# Reading a nanobody interface, change by change

The starting design is a 119-residue nanobody (VHH) modelled against a CFEM domain-containing protein from Sordariomycetes. All structures and binding outcomes here come from computation, not from measurement.

Target sequence: MQSNHLMIALLATLVAAQDLSGLPACSAQCFTTALPKSKCADTTDFHCLCASKAFIDDVKKCAVKACKTKEQDITLDWARNECHDAGVGI

Starting design: QVQLAETGGGLVQPGGARTLSCAASESIDDFVRMGWYRQAPGKPRELVAEINPYGYTNYGDSLKGRFTISRDNAANTVNLQMNNLAPEDTALYYCNARDLPGGRDVHYWGQGTQVTVSS

Predicted complex (target, then binder):
């Protein structure tokens, strides 16, 4: 059963390659690691991701641990912008 | 005292192109994002484009595809390339820089540069 690994890897690769280029490296991993915790069927669905308190809290906690202060501010600003555009205030 | 200086405004014919440039008195990496807003006569100021230090961009809804924002770290400028200009693009264009010290939202504004699109 090889197809499931290819499907999962392709989705994760596409999300990481397309959605995260504007984040500091220290927080981009936080976003990727938290995606499964969102329980969203479509991990490119920012409306679902932003509405997931577990996902948002995990990204924030990870960024506080992994990033310097300015990078944390940039990460918060990025996330607020993406979520606002998806119709979910954070 | 952050200072932002816009250049590149002026008169342009419909269908034409123009590049606006914003020079900052501090490193452009010191802000969580920088961008361009515009205000046409009788209208509220609106977002045109913005960019963060890592290349994340956001555009105003009506401007997608015609305008491109970029950073030039060597020149310490944020630039707006405007293509296929139309009379409705006539406005005063402002550079903006945003910071978030301690979570507090702080904005800095330039004096603005006029772009006028007329035949």

Numbering runs sequentially along each chain rather than following an antibody scheme. The nanobody sits across a helical stretch of the target and a neighbouring loop. In its CDR1, Asp30 hydrogen-bonds through the backbone to target Lys70, Val32 rests against target Asp73, Ile74 and Asp77, and Arg33 forms a salt bridge with that same Asp77.

In CDR2, Asn52, Pro53, Tyr54 and Tyr56 together cover the target's loop at Gly22 to Pro24 and its helical Ile74, Trp78 and Glu82. In CDR3, Asp99 pairs with target Lys70, and Leu100 lies against target Leu76 and Asp77.

Each design is made from, and compared with, the best one so far, called the working design.

## 1. N58D

What happens to predicted affinity when N58D is introduced into the binder?

Result: Predicted affinity falls. Asn58 in CDR2 only grazes target Asn81, and the variant cannot be placed reliably, so no new contacts explain the drop. Repulsion between the added negative charge and nearby target Glu82 and Asp85 is a plausible cause. The starting design stays.

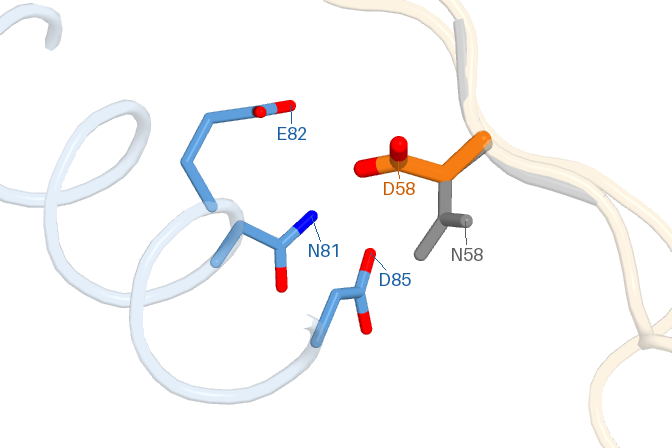
N58D laid onto the earlier pose, with the old side chain gray, the new one orange, and target Asn81, Glu82 and Asp85 blue. In every panel, a dashed line is a polar contact in that particular model; only those that persist from model to model count as bonds in the text.

## 2. R33Y

Is R33Y a predicted upgrade over the working design?

Result: No, it is predicted to be a large downgrade. Arg33 leans on target Asp77 and forms a salt bridge with it. With tyrosine, the model finds no convincing arrangement. A broad, rigid ring may fit poorly where a flexible polar side chain meets the acid. The change is dropped.

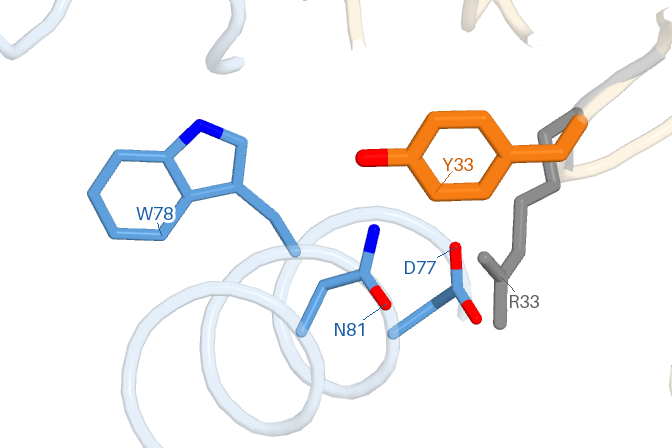
R33Y laid onto the earlier pose, beside target Asp77, Trp78 and Asn81.

## 3. D99W

What does D99W do to predicted affinity?

Result: It lowers predicted affinity. Tryptophan cannot make Asp99's salt bridge with target Lys70, and it adds considerable bulk to CDR3. Crowding may be the trouble, but the variant's position is too uncertain to tell. Asp99 stays.

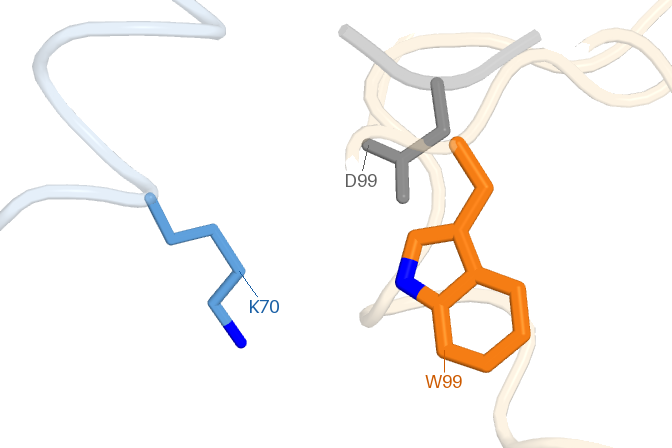
D99W near target Lys70.

## 4. Y54Q and L100Q

Is the version with Y54Q and L100Q predicted to bind better than the working design?

Result: No, it is predicted to be a far poorer binder. Tyr54 covers target Gly22, Leu23, Pro24 and Ile74, while Leu100 meets target Leu76 and Asp77. Glutamine probably suits these partly nonpolar surfaces less well, but there is no dependable structure and the two effects cannot be separated. Neither change is kept.

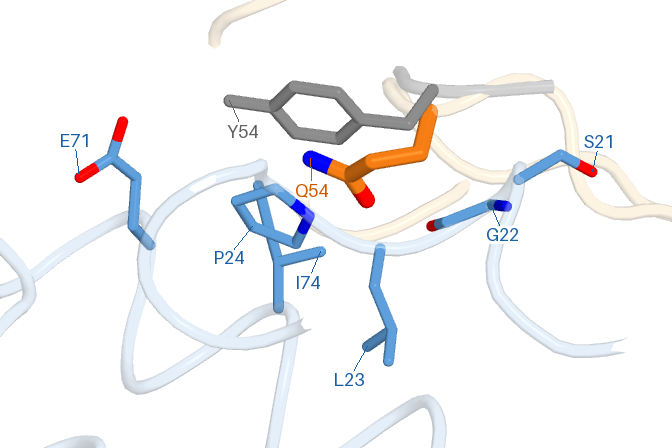
Y54Q laid onto the earlier pose, near target Gly22, Leu23, Pro24 and Ile74.

## 5. P53N and L100T

Would you regret ordering P53N with L100T, going by predicted binding?

Result: Probably; predicted binding gets much worse. Pro53 touches target Ile74 and restrains the CDR2 backbone. Asparagine is more polar and flexible, while threonine has less reach than Leu100 toward target Leu76. Either could matter, and the complex is too uncertain to show which. Both are discarded.

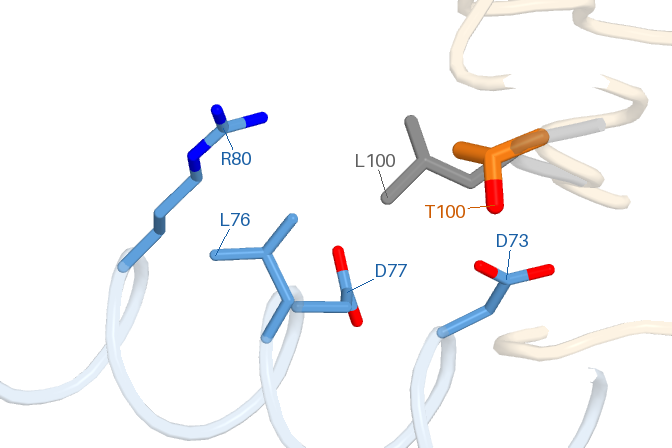
L100T laid onto the earlier pose, beside target Asp73, Leu76, Asp77 and Arg80.

## 6. D30S and V32T

Are D30S and V32T together likely to harm binding?

Result: Yes, the model predicts severe harm, and no trustworthy pose emerges. Asp30's bond to target Lys70 involves the backbone, so serine might in principle preserve it. Threonine resembles Val32 in shape but brings a hydroxyl toward nonpolar target Ile74. That is a possible cost, though neither change is tested alone. The starting design stands.

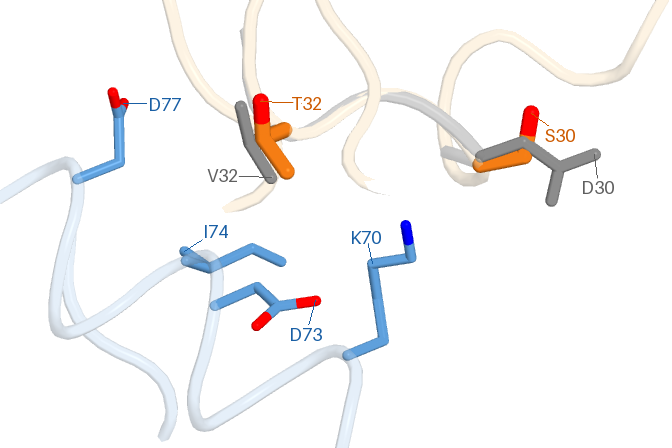
V32T and D30S laid onto the earlier pose, near target Lys70, Asp73, Ile74 and Asp77.

## 7. Y56R and G103Q

What happens to predicted affinity when Y56R and G103Q are introduced?

Result: Predicted affinity rises. Tyr56 touches target Gly22, Trp78 and Glu82, hydrogen-bonding to the last. Arginine keeps the Trp78 contact and makes a salt bridge with Glu82. In CDR3, Gln103 reaches target Leu76, where glycine has no lasting contact. Either addition could explain the gain, and both enter the working design.

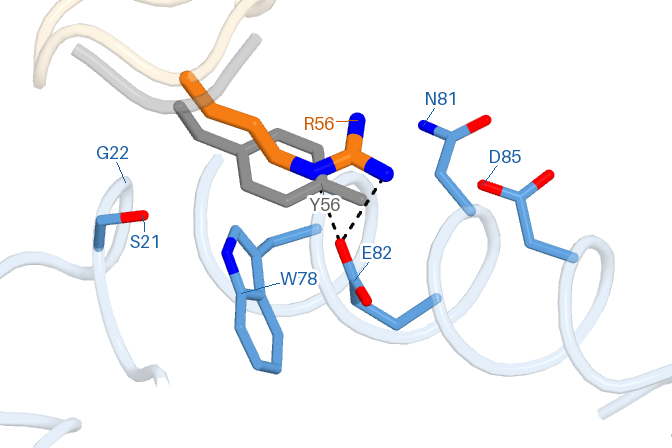
Y56R among target Gly22, Trp78, Glu82 and Asp85.

## 8. N58R

Is N58R a predicted upgrade over the working design?

Result: Yes, it is a predicted upgrade. Asn58 has no persistent partner, whereas arginine lies along target Asn81 and forms a salt bridge with target Asp85. Binder Glu50 also gains a hydrogen bond to Asn81. Together with the N58D outcome, this suggests that the acidic patch favors a positive neighbour. Arg58 joins Arg56 and Gln103 in the working design.

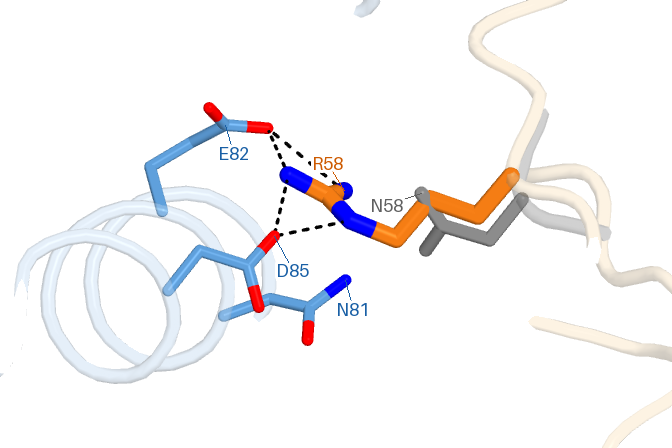
N58R beside target Asn81, Glu82 and Asp85.

## 9. Y54K

What does Y54K do to predicted affinity?

Result: It lowers predicted affinity sharply. Tyr54 spans the target's loop and helix, touching Gly22, Pro24 and Ile74. Lysine keeps the loop contacts but loses Ile74, and binder Asn52 no longer nestles against Gly22. A slender, charged chain seems a poor substitute for a ring shaped to cover both surfaces. Tyr54 stays.

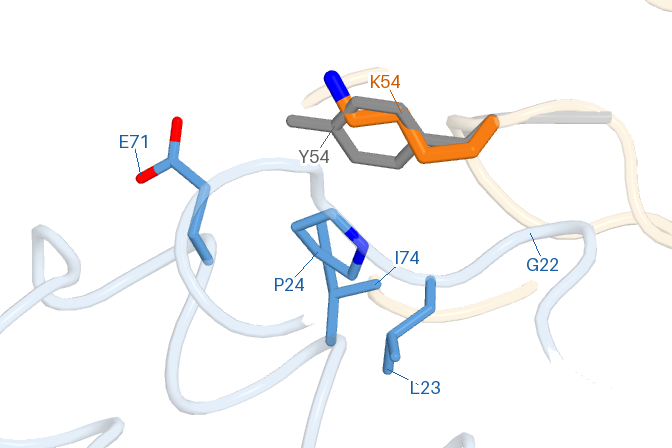
Y54K near target Gly22, Pro24 and Ile74.

## 10. D99T

Is the D99T version predicted to bind better than the working design?

Result: No, they are predicted to be on par. Threonine gives up the salt bridge with target Lys70 but also removes a negative charge close to target Asp73. Binder Asp30 swaps its backbone bond to Lys70 for a salt bridge. These effects may cancel, which points to bulk as the problem with D99W. Without a gain, Asp99 stays.

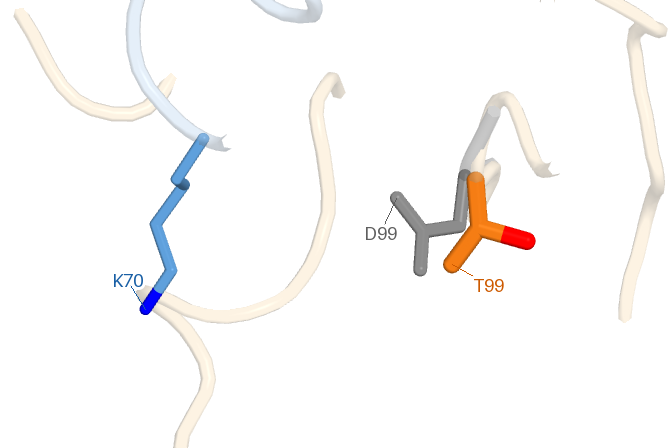
D99T near target Lys70.

## 11. N52V

Would you regret ordering N52V, going by predicted binding?

Result: Probably; predicted binding gets much worse. Asn52 sits against target Gly22 and hydrogen-bonds to its backbone. Valine's side chain cannot make that bond and only brushes the glycine. Binder Glu50 loses its bond to target Asn81 as well. The amide appears to anchor CDR2 to the target's loop, and it is retained.

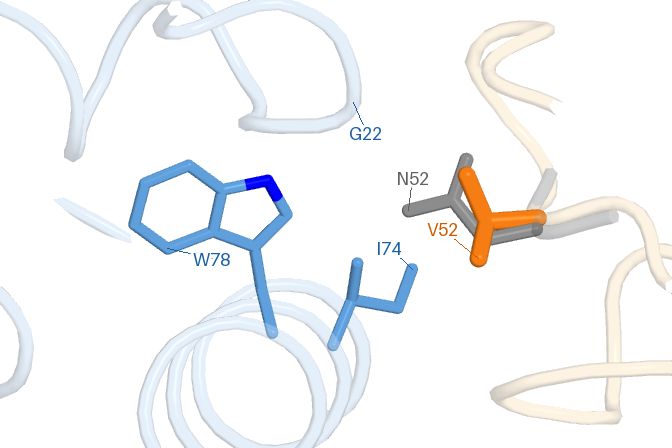
N52V near target Gly22, Ile74 and Trp78.

## 12. R58N and L100F

Are R58N and L100F together likely to harm binding?

Result: Yes, the predicted harm is large. Restoring Asn58 removes its position's contacts with target Asn81 and Asp85, along with binder Glu50's hydrogen bond. Binder Arg56 picks up Asp85 but lets go of target Asp19 and Ser21. Phe100 keeps target Asp73 and Asp77 but misses Leu76. Undoing N58R probably explains some of the loss, and phenylalanine's share is uncertain. Neither is kept.

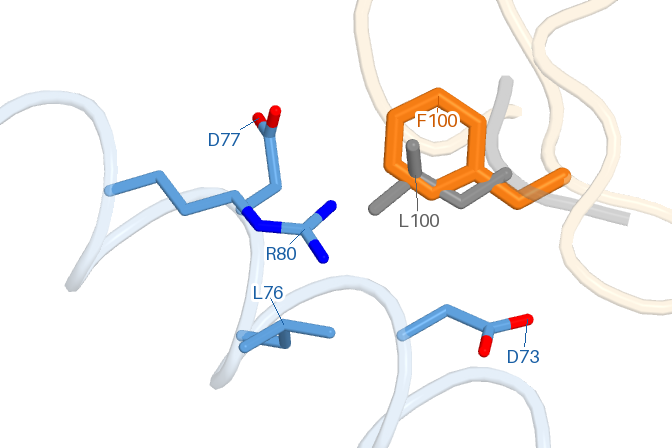
L100F beside target Asp73, Leu76, Asp77 and Arg80.

## 13. E50D

What happens to predicted affinity when E50D is introduced?

Result: Predicted affinity holds about steady. Aspartate keeps the charge of Glu50 in CDR2 but is one carbon shorter, and the hydrogen bond to target Asn81 disappears. That bond therefore seems to contribute little, making the Asp85 salt bridge the likelier source of the N58R gain. Glu50 stays.

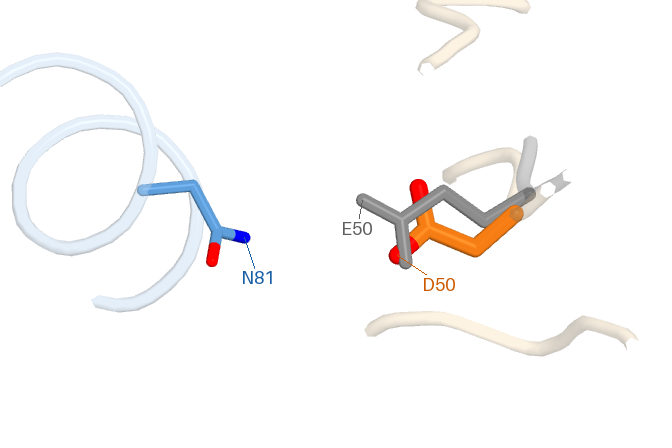
E50D near target Asn81.

## 14. R33L and L100I

Is R33L with L100I a predicted upgrade over the working design?

Result: No, it is a predicted downgrade. Leu33 only skims target Asp77 and Asn81, and Ile100 keeps target Asp73 and Leu76 but loses Asp77. Binder Arg98 takes over the salt bridge to Asp77, while binder Arg56 loses target Asp19 and Ser21. Leucine offers an acid no polar partner, but the cost cannot be pinned on one change. Both are dropped.

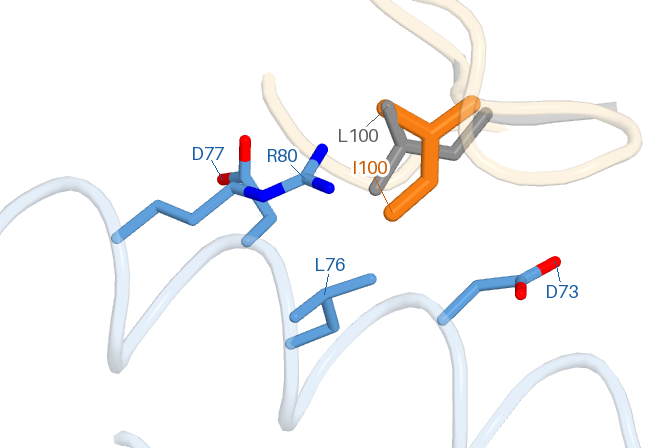
L100I beside target Asp73, Leu76, Asp77 and Arg80.

## 15. D30P and N52Y

What do D30P and N52Y do to predicted affinity?

Result: They lower predicted affinity greatly, leaving no credible model of the complex. Proline could distort the CDR1 backbone where it bonds to target Lys70. Tyrosine replaces the compact amide at target Gly22 with a large ring. N52V makes position 52 a reasonable suspect, without clearing the proline. The working design is unchanged.

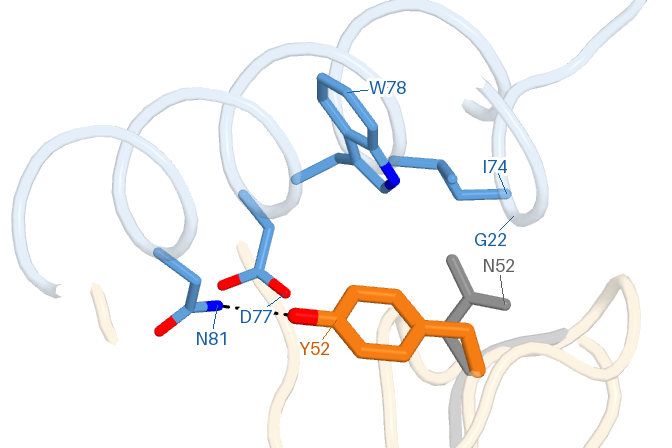
N52Y near target Gly22, Ile74, Trp78 and Asn81.

## 16. R56H and Q103V

Is the version with R56H and Q103V predicted to bind better than the working design?

Result: No, it is predicted to be a poorer binder. In the working design, Arg56 forms salt bridges with target Asp19 and Glu82 and hydrogen-bonds to target Ser21. Histidine, shorter and mostly uncharged, manages a Glu82 hydrogen bond and contact with target Trp78. Val103 loses glutamine's contact with target Leu76. Reduced reach at either position could be responsible, and both changes are set aside.

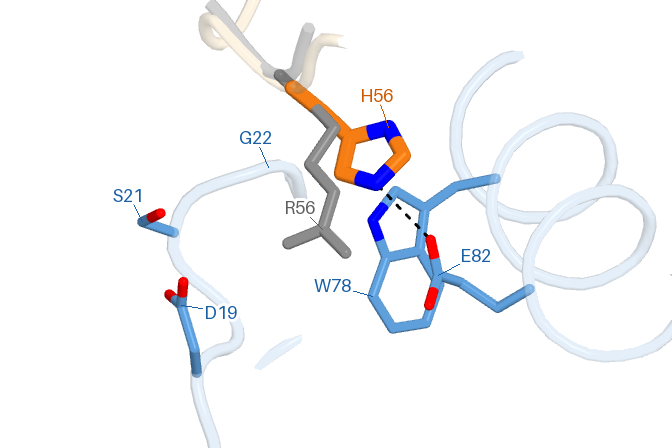
R56H among target Asp19, Ser21, Trp78 and Glu82.

## 17. V32G and Y54W

Would you regret ordering V32G with Y54W, going by predicted binding?

Result: Probably; predicted binding gets much worse. Glycine removes the side chain that meets target Asp73, Ile74 and Asp77. Tryptophan keeps position 54 aromatic but may be too large for the space by target Pro24 and Ile74. With no reliable structure and two changes at once, the cause remains open. Neither carries forward.

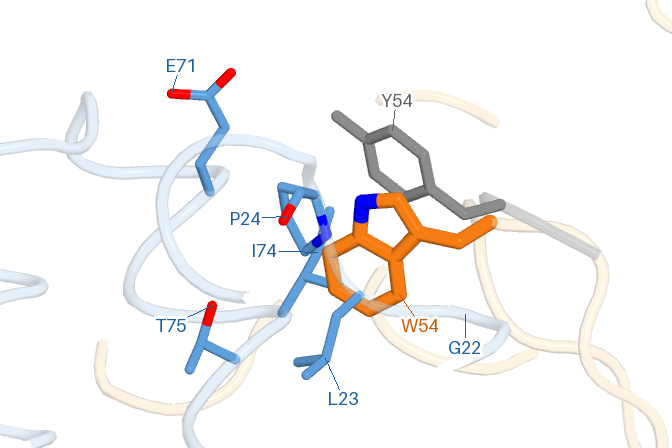
Y54W laid onto the earlier pose, near target Gly22, Pro24, Ile74 and Thr75.

## 18. Y54D and R56S

Are Y54D and R56S together likely to harm binding?

Result: Yes, they are predicted to be very harmful, and the binder's placement becomes uncertain. Aspartate puts a charge where Tyr54 covers nonpolar target Pro24 and Ile74. Serine lacks the length and charge to link target Asp19 and Glu82. Both plausibly contribute, and neither is adopted.

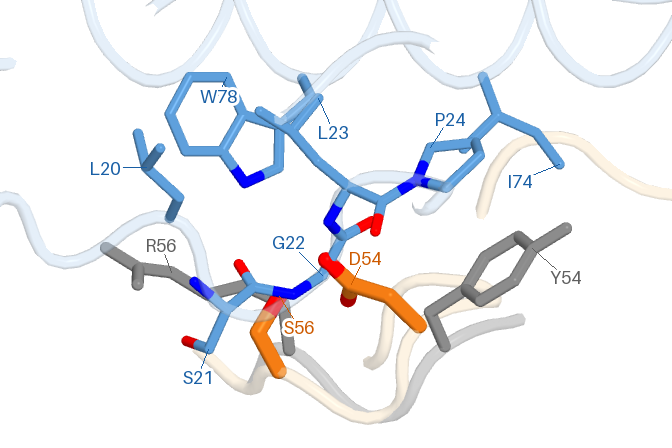
Y54D and R56S laid onto the earlier pose, near target Ser21, Gly22, Pro24, Ile74 and Trp78.

## 19. R33N

What happens to predicted affinity when R33N is introduced?

Result: Predicted affinity holds about steady. Asparagine replaces the salt bridge to target Asp77 with a hydrogen bond, and binder Arg98 supplies a new salt bridge to that acid. Position 33 apparently needs no charge of its own, so the R33Y loss more likely reflects poor fit. Arg33 stays.

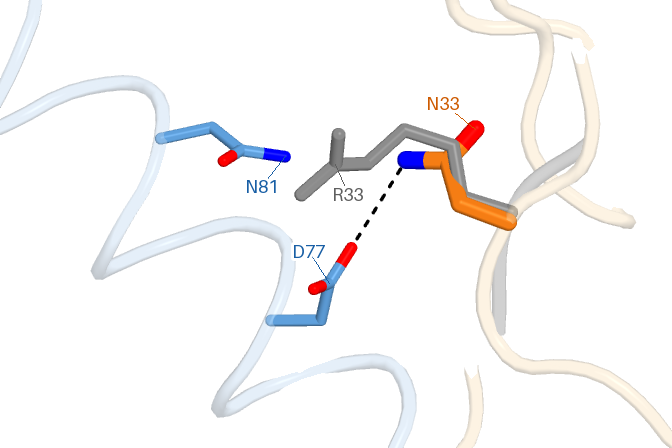
R33N beside target Asp77 and Asn81.

## The final design

The best design is design 8, carrying Y56R, N58R and G103Q. Its interface is modelled with confidence, and it is predicted to bind far better than the starting design.

Final sequence: QVQLAETGGGLVQPGGARTLSCAASESIDDFVRMGWYRQAPGKPRELVAEINPYGRTRYGDSLKGRFTISRDNAANTVNLQMNNLAPEDTALYYCNARDLPGQRDVHYWGQGTQVTVSS

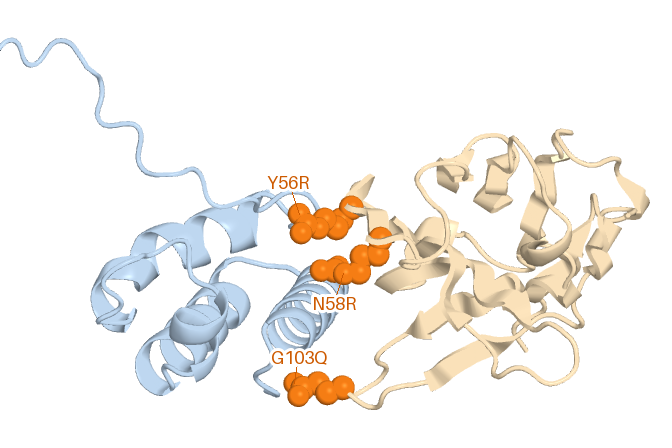
The final complex, with the target pale blue, the binder pale orange, and side chains that differ from the start as orange spheres.

## What this target wants from a binder

The predictions favor long, positive side chains on CDR2 facing the target's acids: Arg58 for Asp85, and Arg56 for Asp19 and Glu82. The evidence is clearest for Arg58, since Arg56 arrives together with Gln103, which touches target Leu76.

They also favor keeping binder Asn52 as a compact hydrogen-bond partner for target Gly22, and binder Tyr54 as a ring spanning target Pro24 and Ile74. Binder Val32, Pro53 and Leu100 supply nonpolar contact around target Ile74 and Leu76. These three and binder Asp30 look worth keeping, though they are only ever changed in pairs.

There is more freedom elsewhere in the binder. Position 33 accepts arginine or asparagine opposite target Asp77, position 50 accepts either acid, and position 99 accepts threonine. The predictions argue against negative charge at 58, tyrosine at 33, tryptophan at 99, valine at 52, and trading the ring at 54 for a charged chain.